# Reading side-chain swaps in a thioredoxin minibinder

Target, thioredoxin: MSISQVIDTSFHEEVINSRQPVLVDFWAPWCGPCRMIASTIDEIAHDYKDKLKVVKVNTDQNPTIATEYGIRSIPTVMIFINGKKVDTVVGAVPKLTLLNTLQKHLKST

Starting binder, 74 residues: GEEERLRKMVKRFLKWMKEDLEEAKGNEAELDSHLSFYIHRFVRIYELLRRRGYIKLARRLRSGFESILEEVLQ

Co-folded model of the target and the binder:
């Protein structure tokens, strides 16, 4: 089961115009820590499929969007709600850390 | 347009690289991590600019990248 890869030309439609909250995983193939959290991202995508859109951005192939959103290290996870970035998680963090961050925003008014 | 977006990308890249490497001085692990990130990212941005025909901007990126490395690694 794979998560959609979003590119420079589709980011606005897939993330900004999304009707659901969006979790964006910024990664690159050379990034060992990115591979360490990949299974956590897959689990969240599965567990939250009706509440959250999960996408990935390969920063090697999409440096324009990565730079526009201030990606200065990877992995970086960003949460977007109604087209606005509401949180950023930097580094390969445990699943519970990502879940706590998500729940903070999925229950926001 | 596209060229304006790419010029902003190059400016942001060089600014952030300089800031992150300067802040990491004296912390070898942090410096190594930032160097790895910025070297990999430089290669991809440089390839993108050349592939799309922005040769002058690619040279500006490379010149700035090399200058920052020389300053930090002295």
């Amino acid at each position: 089961m794979s998560i959609s890869q979003v590119i420079d030309t589709s980011f606005h439609e897939e993330v900004i115009n999304s009707r659901q909250p969006v979790l964006v995983d910024f990664w690159a193939p050379w990034c060992g820590p990115c591979r360490m959290i990949a299974s956590t991202i897959d689990e969240i995508a599965h567990d939250y499929k009706d509440k959250l859109k999960v996408v990935k951005v390969n920063t090697d192939q999409n440096p324009t969007i990565a730079t526009e959103y201030g990606i200065r290290s990877i992995p970086t996870v960003m949460i977007f709600i109604n087209g606005k970035k509401v949180d950023t998680v930097v580094g390969a963090v445990p699943k519970l850390t990502l879940l706590n961050t998500l729940q903070k925003h999925l229950k926001s008014t | 347009g596209e060229e304006e977006r790419l010029r902003k990308m190059v400016k942001r890249f060089l600014k952030w690289m300089k800031e992150d490497l300067e802040e990491a001085k004296g912390n070898e692990a942090e410096l190594d991590s930032h160097l790895s990130f910025y070297i990999h990212r430089f290669v991809r941005i440089y390839e993108l600019l050349r592939r799309r025909g922005y040769i002058k901007l690619a040279r500006r990126l490379r010149s700035g990248f090399e200058s920052i490395l020389e300053e930090v690694l002295q």

The site on thioredoxin combines a helical stretch, Pro63 to Glu68, with loops bearing Trp30, Thr59, Asp60 and Gly70 to Ile74. Two binder helices face it. All structures and outcomes here are computed, and none has been confirmed by experiment.

Every swap is made in the binder, and each mutant is compared with the current lead, initially the starting design.

## W16E + H34F

Problem: What follows from putting glutamate at 16 in helix 1 and phenylalanine at 34 in helix 2?

Solution: The mutant ranks far lower. Binder Trp16 lies against target Thr67, Gly70 and Arg72, while binder His34 only grazes that arginine. The mutant cannot be placed reliably, and the two effects cannot be separated.

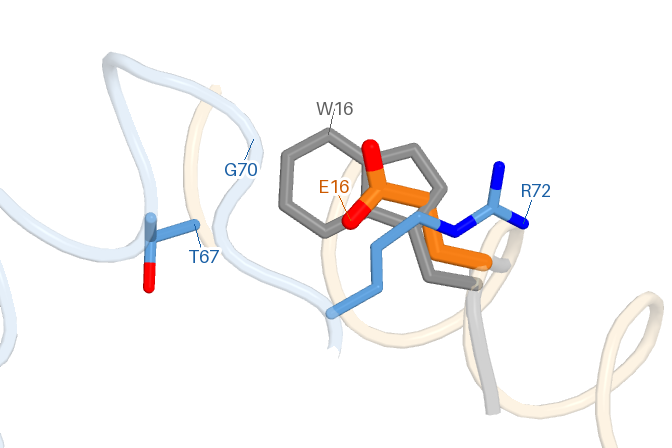
W16E beside target Thr67, Gly70 and Arg72, with the old side chain gray, the new one orange and target residues blue. Dashes in these pictures mark polar contacts in a single prediction; a bond that most other predictions lack is treated as absent in the text.

## W16Q + F37Q

Problem: Can glutamines replace an aromatic residue on each helix?

Solution: Predicted binding is far worse. Binder Phe37 nestles among target Trp30 and Ile71 to Ile74. Removing its ring along with Trp16's plausibly sacrifices much buried surface, though the mutant's placement is uncertain.

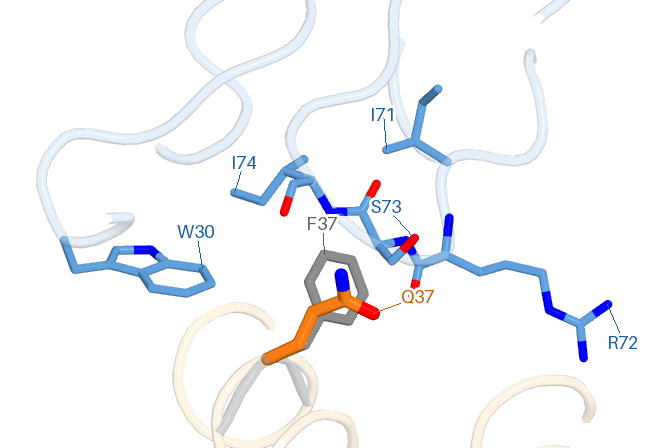
F37Q, laid onto the earlier design's pose, with target Trp30 and Ile71 to Ile74.

## W16Q + S36I

Problem: How does glutamine at 16 fare alongside isoleucine at 36 in helix 2?

Solution: This pair ranks lower. Binder Ser36 only brushes target Trp30, so losing the broad Trp16 ring is the likelier cause, but no dependable pose confirms it.

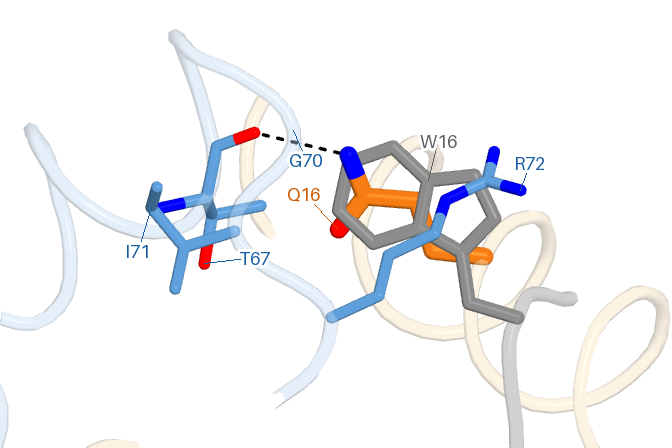
W16Q with target Thr67 and Gly70 to Arg72.

## R44A

Problem: What happens when Arg44 in helix 2 shrinks to alanine?

Solution: The mutant is predicted to bind far better and becomes the current lead. Alanine still touches target Asp60 but gives up the salt bridge, and binder Arg41 loses its hydrogen bonds to target Thr67 and the Pro63 backbone. These losses do not explain the gain; perhaps a small side chain lets the helix settle more comfortably.

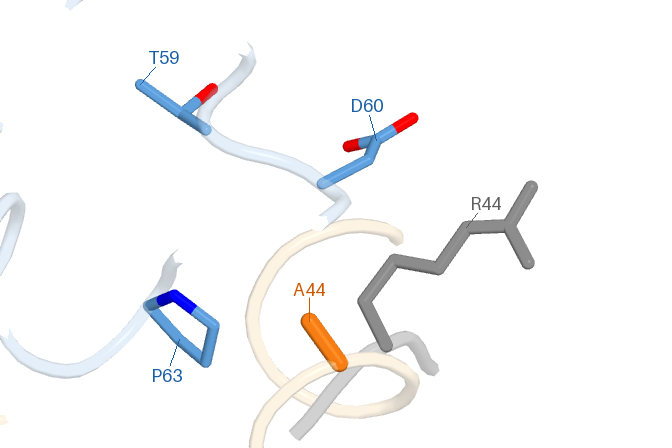
R44A with target Thr59, Asp60 and Pro63.

## W16Y + A44N

Problem: What about tyrosine at 16 with asparagine at 44?

Solution: The ranking falls sharply, and no trustworthy pose emerges. Tyrosine offers target Thr67, Gly70 and Arg72 a smaller ring, while asparagine adds polar bulk near target Asp60. Either could be responsible.

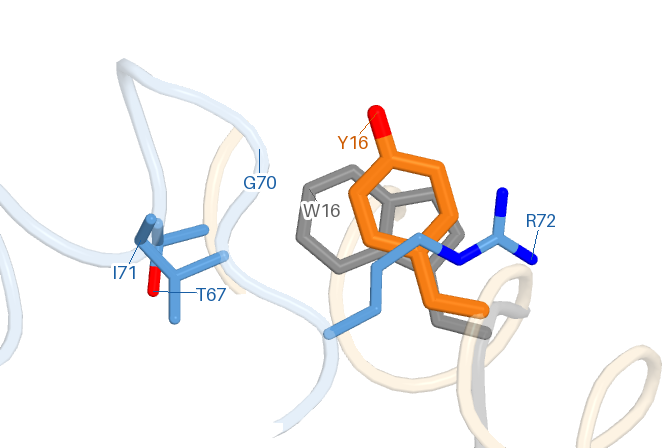
W16Y with target Thr67 and Gly70 to Arg72.

## F37Q + A44M

Problem: How does helix 2 respond to glutamine at 37 and methionine at 44?

Solution: This mutant is expected to bind far worse. It removes the ring facing target Trp30 and Arg72 to Ile74 and lengthens the side chain beside target Asp60. With its position unresolved, neither swap can be singled out.

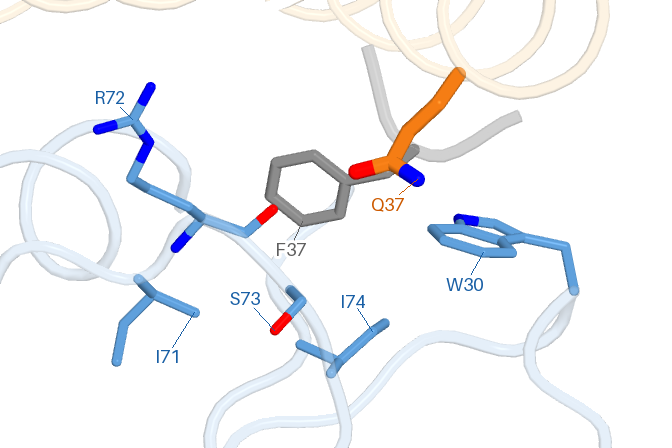
F37Q with target Trp30 and Ile71 to Ile74.

## M9F + F37M

Problem: Can Met9 in helix 1 and Phe37 in helix 2 trade identities?

Solution: The exchange ranks far lower, with no reliable docking. Binder Met9 rests on target Pro63 and Thr67, where a rigid ring may fit poorly. Methionine at 37 stays hydrophobic but lacks a flat face for the target loop.

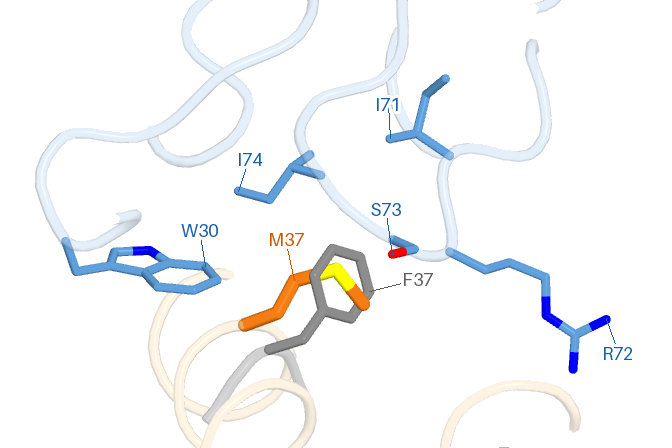
F37M with target Trp30 and Ile71 to Ile74.

## W16E + R41Q

Problem: What comes of glutamate at 16 with glutamine at 41 in helix 2?

Solution: Predicted binding is worse. Binder Glu16 forms a salt bridge with target Arg72 but leaves Thr67 and Gly70. Binder Gln41 touches target Thr59, dropping arginine's hydrogen bond to the Ile71 backbone. New hydrogen bonds from binder Arg12 and His34 to the target backbone apparently cannot compensate.

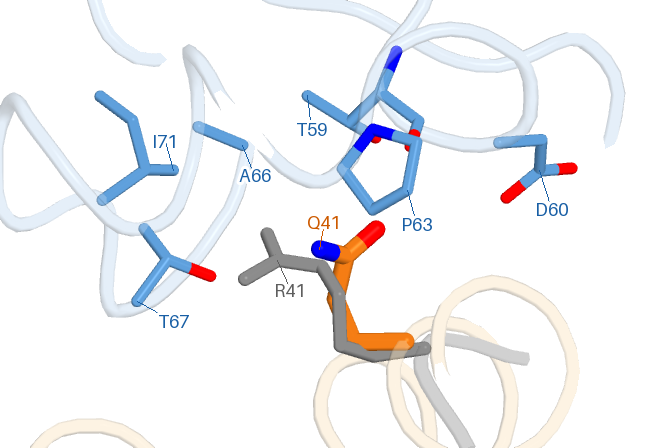
R41Q with target Thr59, Asp60, Pro63, Ala66, Thr67 and Ile71.

## I45F

Problem: What does phenylalanine do in place of Ile45 in helix 2?

Solution: It ranks far lower. Isoleucine sits against target Pro63, whereas the ring hardly reaches it. Binder Met9, Phe37 and Arg41 gain contacts, so the interface seems to rearrange without seating the ring.

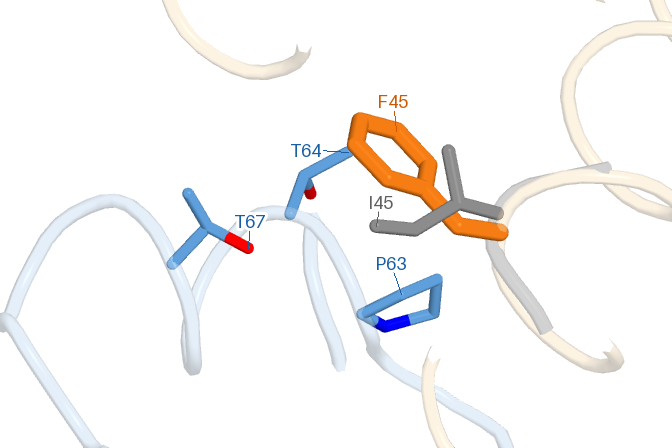
I45F with target Pro63, Thr64 and Thr67.

## W16E

Problem: What does glutamate at 16 do by itself?

Solution: The mutant is predicted to bind far worse and has no convincing pose. This isolates position 16, suggesting that a small, charged side chain cannot replace tryptophan's broad cover of target Thr67, Gly70 and Arg72.

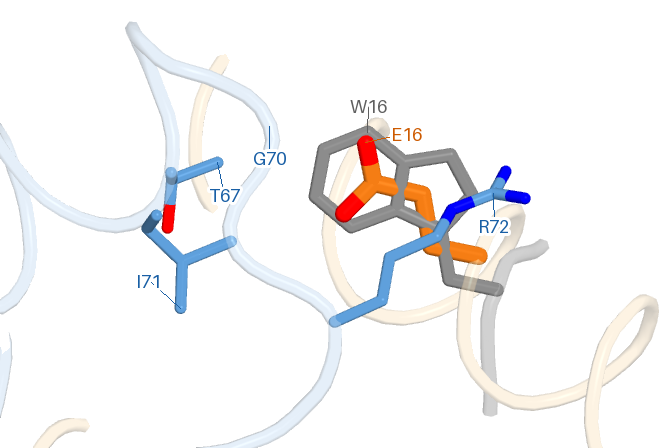
W16E with target Thr67 and Gly70 to Arg72.

## M9L + F13A

Problem: How does helix 1 fare with leucine at 9 and alanine at 13?

Solution: The pair ranks higher and becomes the current lead. Binder Leu9 keeps target Thr67 and exchanges Pro63 for Thr64, while binder Arg41 regains its hydrogen bond to Thr67. Position 13 has no consistent target contact before or after, though trimming it might change how the helices meet. Neither swap earns sole credit.

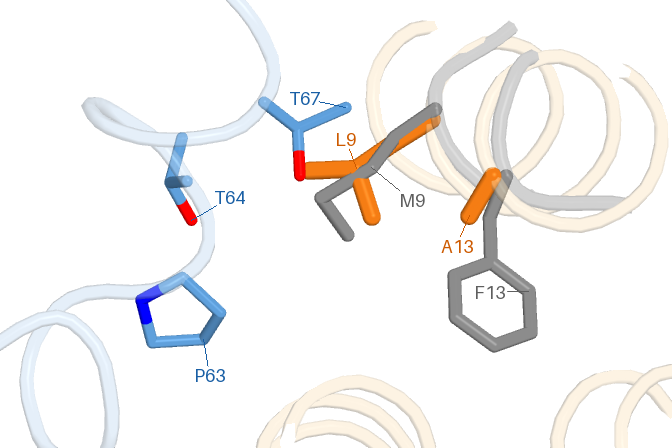
M9L and F13A with target Pro63, Thr64 and Thr67.

## R41M + I45F

Problem: What happens with methionine at 41 and phenylalanine at 45?

Solution: Predicted binding is better, and both swaps join the current lead. Binder Met41 trades hydrogen bonds to target Thr67 and the Ile71 backbone for nonpolar contact with Pro63. Binder Phe45 now spans target Pro63, Thr64 and Thr67, and Leu9 reaches target Glu68. Since I45F ranked far lower earlier, the ring seems to depend on its surroundings: Met41, the helix 1 swaps, or both.

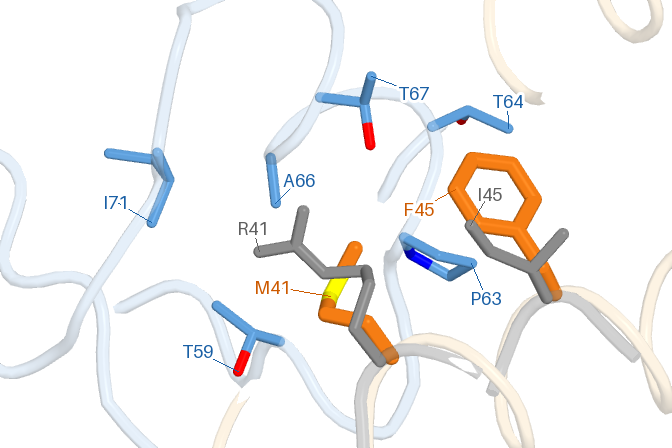
R41M and I45F with target Thr59, Pro63, Thr64, Ala66, Thr67 and Ile71.

## R12Y

Problem: Can tyrosine stand in for Arg12 in helix 1?

Solution: The mutant ranks lower. Arginine lies along target Thr67, which tyrosine only skims, although binder Leu48 gains contact with target Pro63 and Thr64. A flexible, positive side chain may better suit this spot near the target's acidic Glu68.

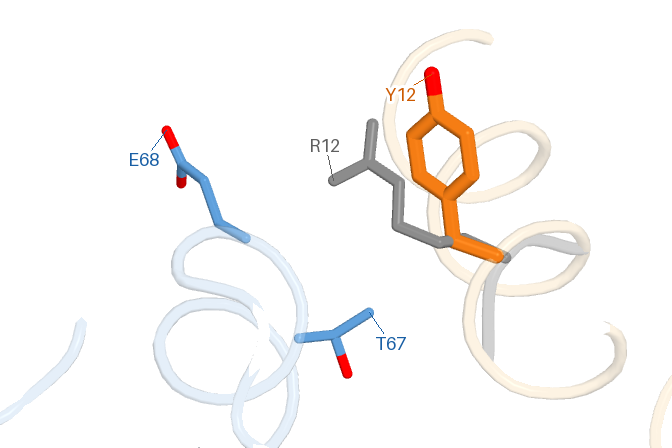
R12Y with target Thr67 and Glu68.

## L6E + F37I

Problem: What results from glutamate at 6 in helix 1 and isoleucine at 37?

Solution: Binding is predicted to be far worse, and the pose is uncertain. Binder Leu6 scarcely meets target Thr64, whereas Phe37 covers target Ile71 to Ile74. Branched isoleucine may fit that loop badly, but the new charge could also matter.

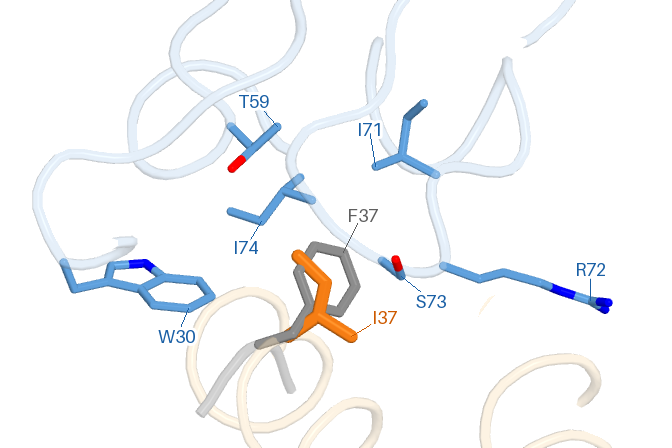
F37I with target Trp30, Thr59 and Ile71 to Ile74.

## D20R + F37W

Problem: How do arginine at 20 in helix 1 and tryptophan at 37 fare?

Solution: They rank far lower, without a credible placement. Binder Asp20 forms a salt bridge with target Arg72, so reversing its charge probably brings repulsion. Tryptophan may also be too large for the space Phe37 fills.

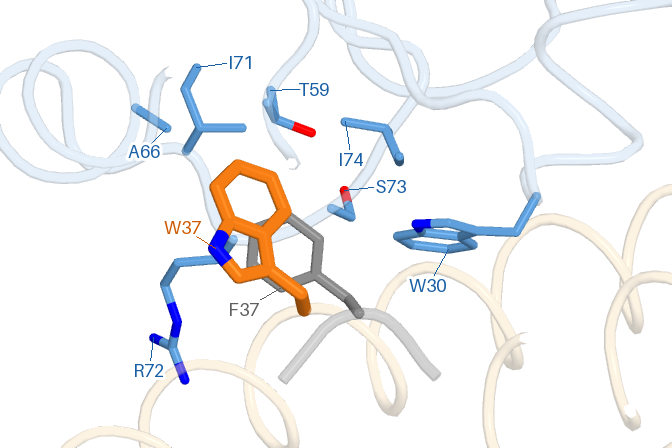
F37W with target Trp30, Thr59, Ala66 and Ile71 to Ile74.

## H40R

Problem: What changes when His40 in helix 2 becomes arginine?

Solution: The mutant is expected to bind far worse. Arginine keeps target Trp30 and reaches Asp60, but binder Ala44 loses Asp60 and binder Arg12 loses target Thr67. The longer side chain may nudge the binder out of position.

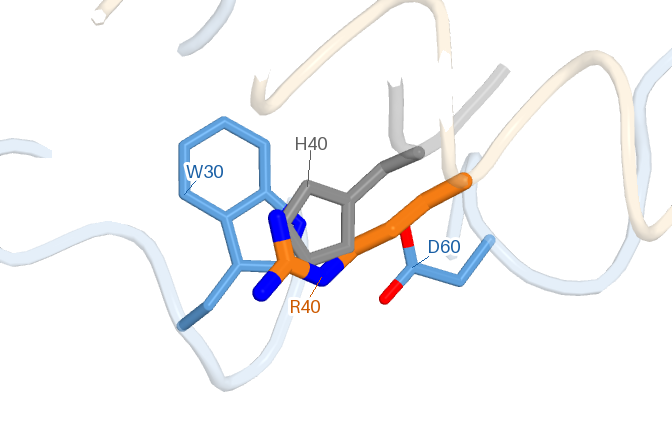
H40R with target Trp30 and Asp60.

## K8R + W16E

Problem: What does arginine at 8 with glutamate at 16 do to helix 1?

Solution: The mutant ranks far lower. Position 8 has no lasting target contact either way. Binder Glu16 pairs with target Arg72 but abandons Thr67 and Gly70, and binder Phe45 also loses Thr67. Binder Arg5 gains a salt bridge to target Asp8, and Arg12 gains hydrogen bonds to the target backbone, yet these apparently cannot replace the lost packing.

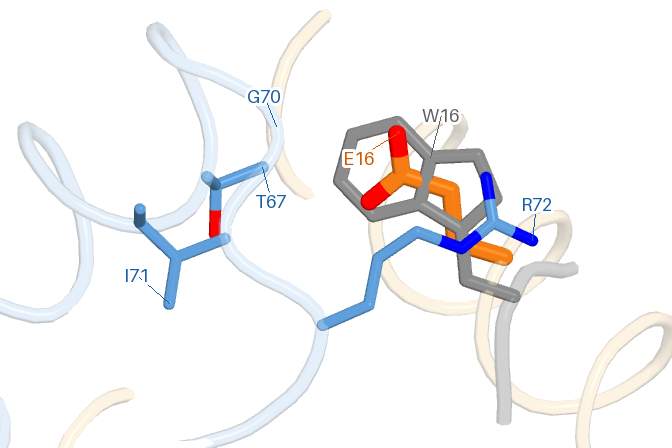
W16E with target Thr67 and Gly70 to Arg72.

## K11R

Problem: Does arginine in place of Lys11 in helix 1 matter?

Solution: The ranking is about the same, and the current lead stays. Neither side chain engages the target steadily, and the charge is preserved.

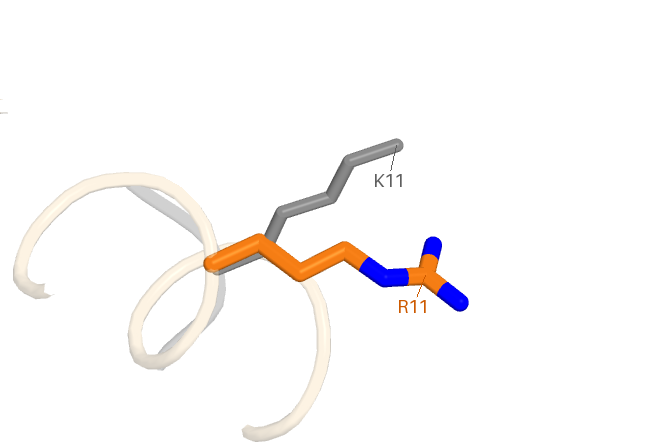
K11R, with no target residue close enough to be drawn.

## R12K

Problem: Can lysine stand in for Arg12?

Solution: Predicted binding is essentially unchanged, so the current lead keeps arginine. Lysine also rests against target Thr67, consistent with a preference for a long, flexible, positive side chain.

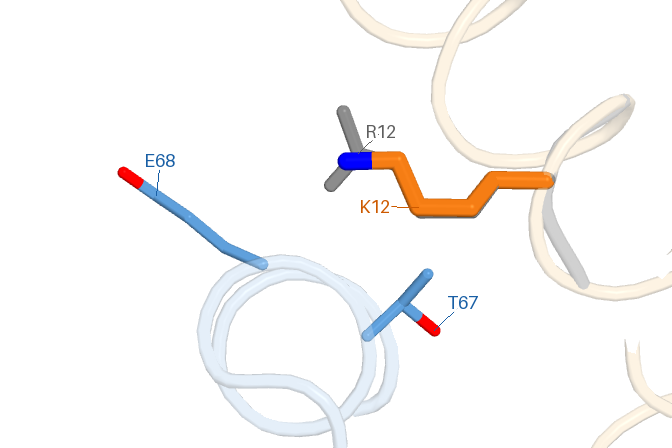
R12K with target Thr67 and Glu68.

## The resulting design

The best design carries M9L + F13A + R41M + R44A + I45F. It ranks far higher than the start, and its interface is predicted with confidence.

Final binder: GEEERLRKLVKRALKWMKEDLEEAKGNEAELDSHLSFYIHMFVAFYELLRRRGYIKLARRLRSGFESILEEVLQ

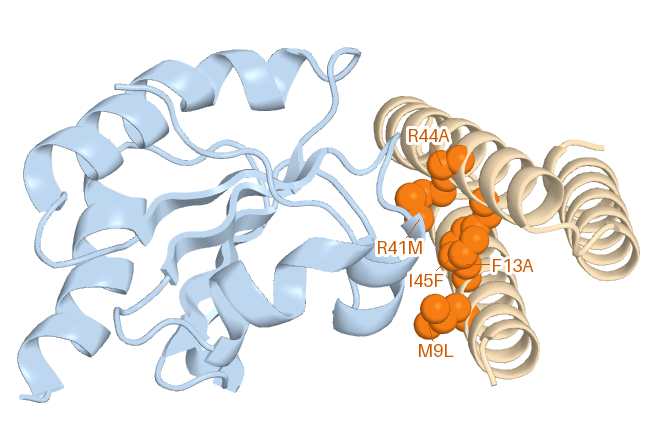
The whole final complex, with the target pale blue, the binder pale orange and side chains that differ from the start as orange spheres.

## What this target wants

The predictions favor aromatic anchors on the binder: Trp16 against target Thr67, Gly70 and Arg72, and Phe37 against target Ile71 to Ile74. Every mutant replacing either ranks lower, although Phe37 is never changed alone.

Along the target helix from Pro63 to Glu68, they favor nonpolar binder residues, Leu9, Met41 and Phe45, introduced with Ala13. Binder position 44 does best small, beside target Asp60 and Pro63, and His40 is preferred to arginine beside target Trp30.

Charges complete the modelled interface. Binder Glu19 and Asp20 pair with target Arg72, binder Arg5 pairs with target Glu68, and either arginine or lysine serves at binder position 12.

The predictions argue against trading Trp16 for a salt bridge, placing arginine at 40 or 44, using tyrosine at 12, or adding Phe45 without the accompanying swaps. At this site, a close fit appears to matter more than extra polar contacts.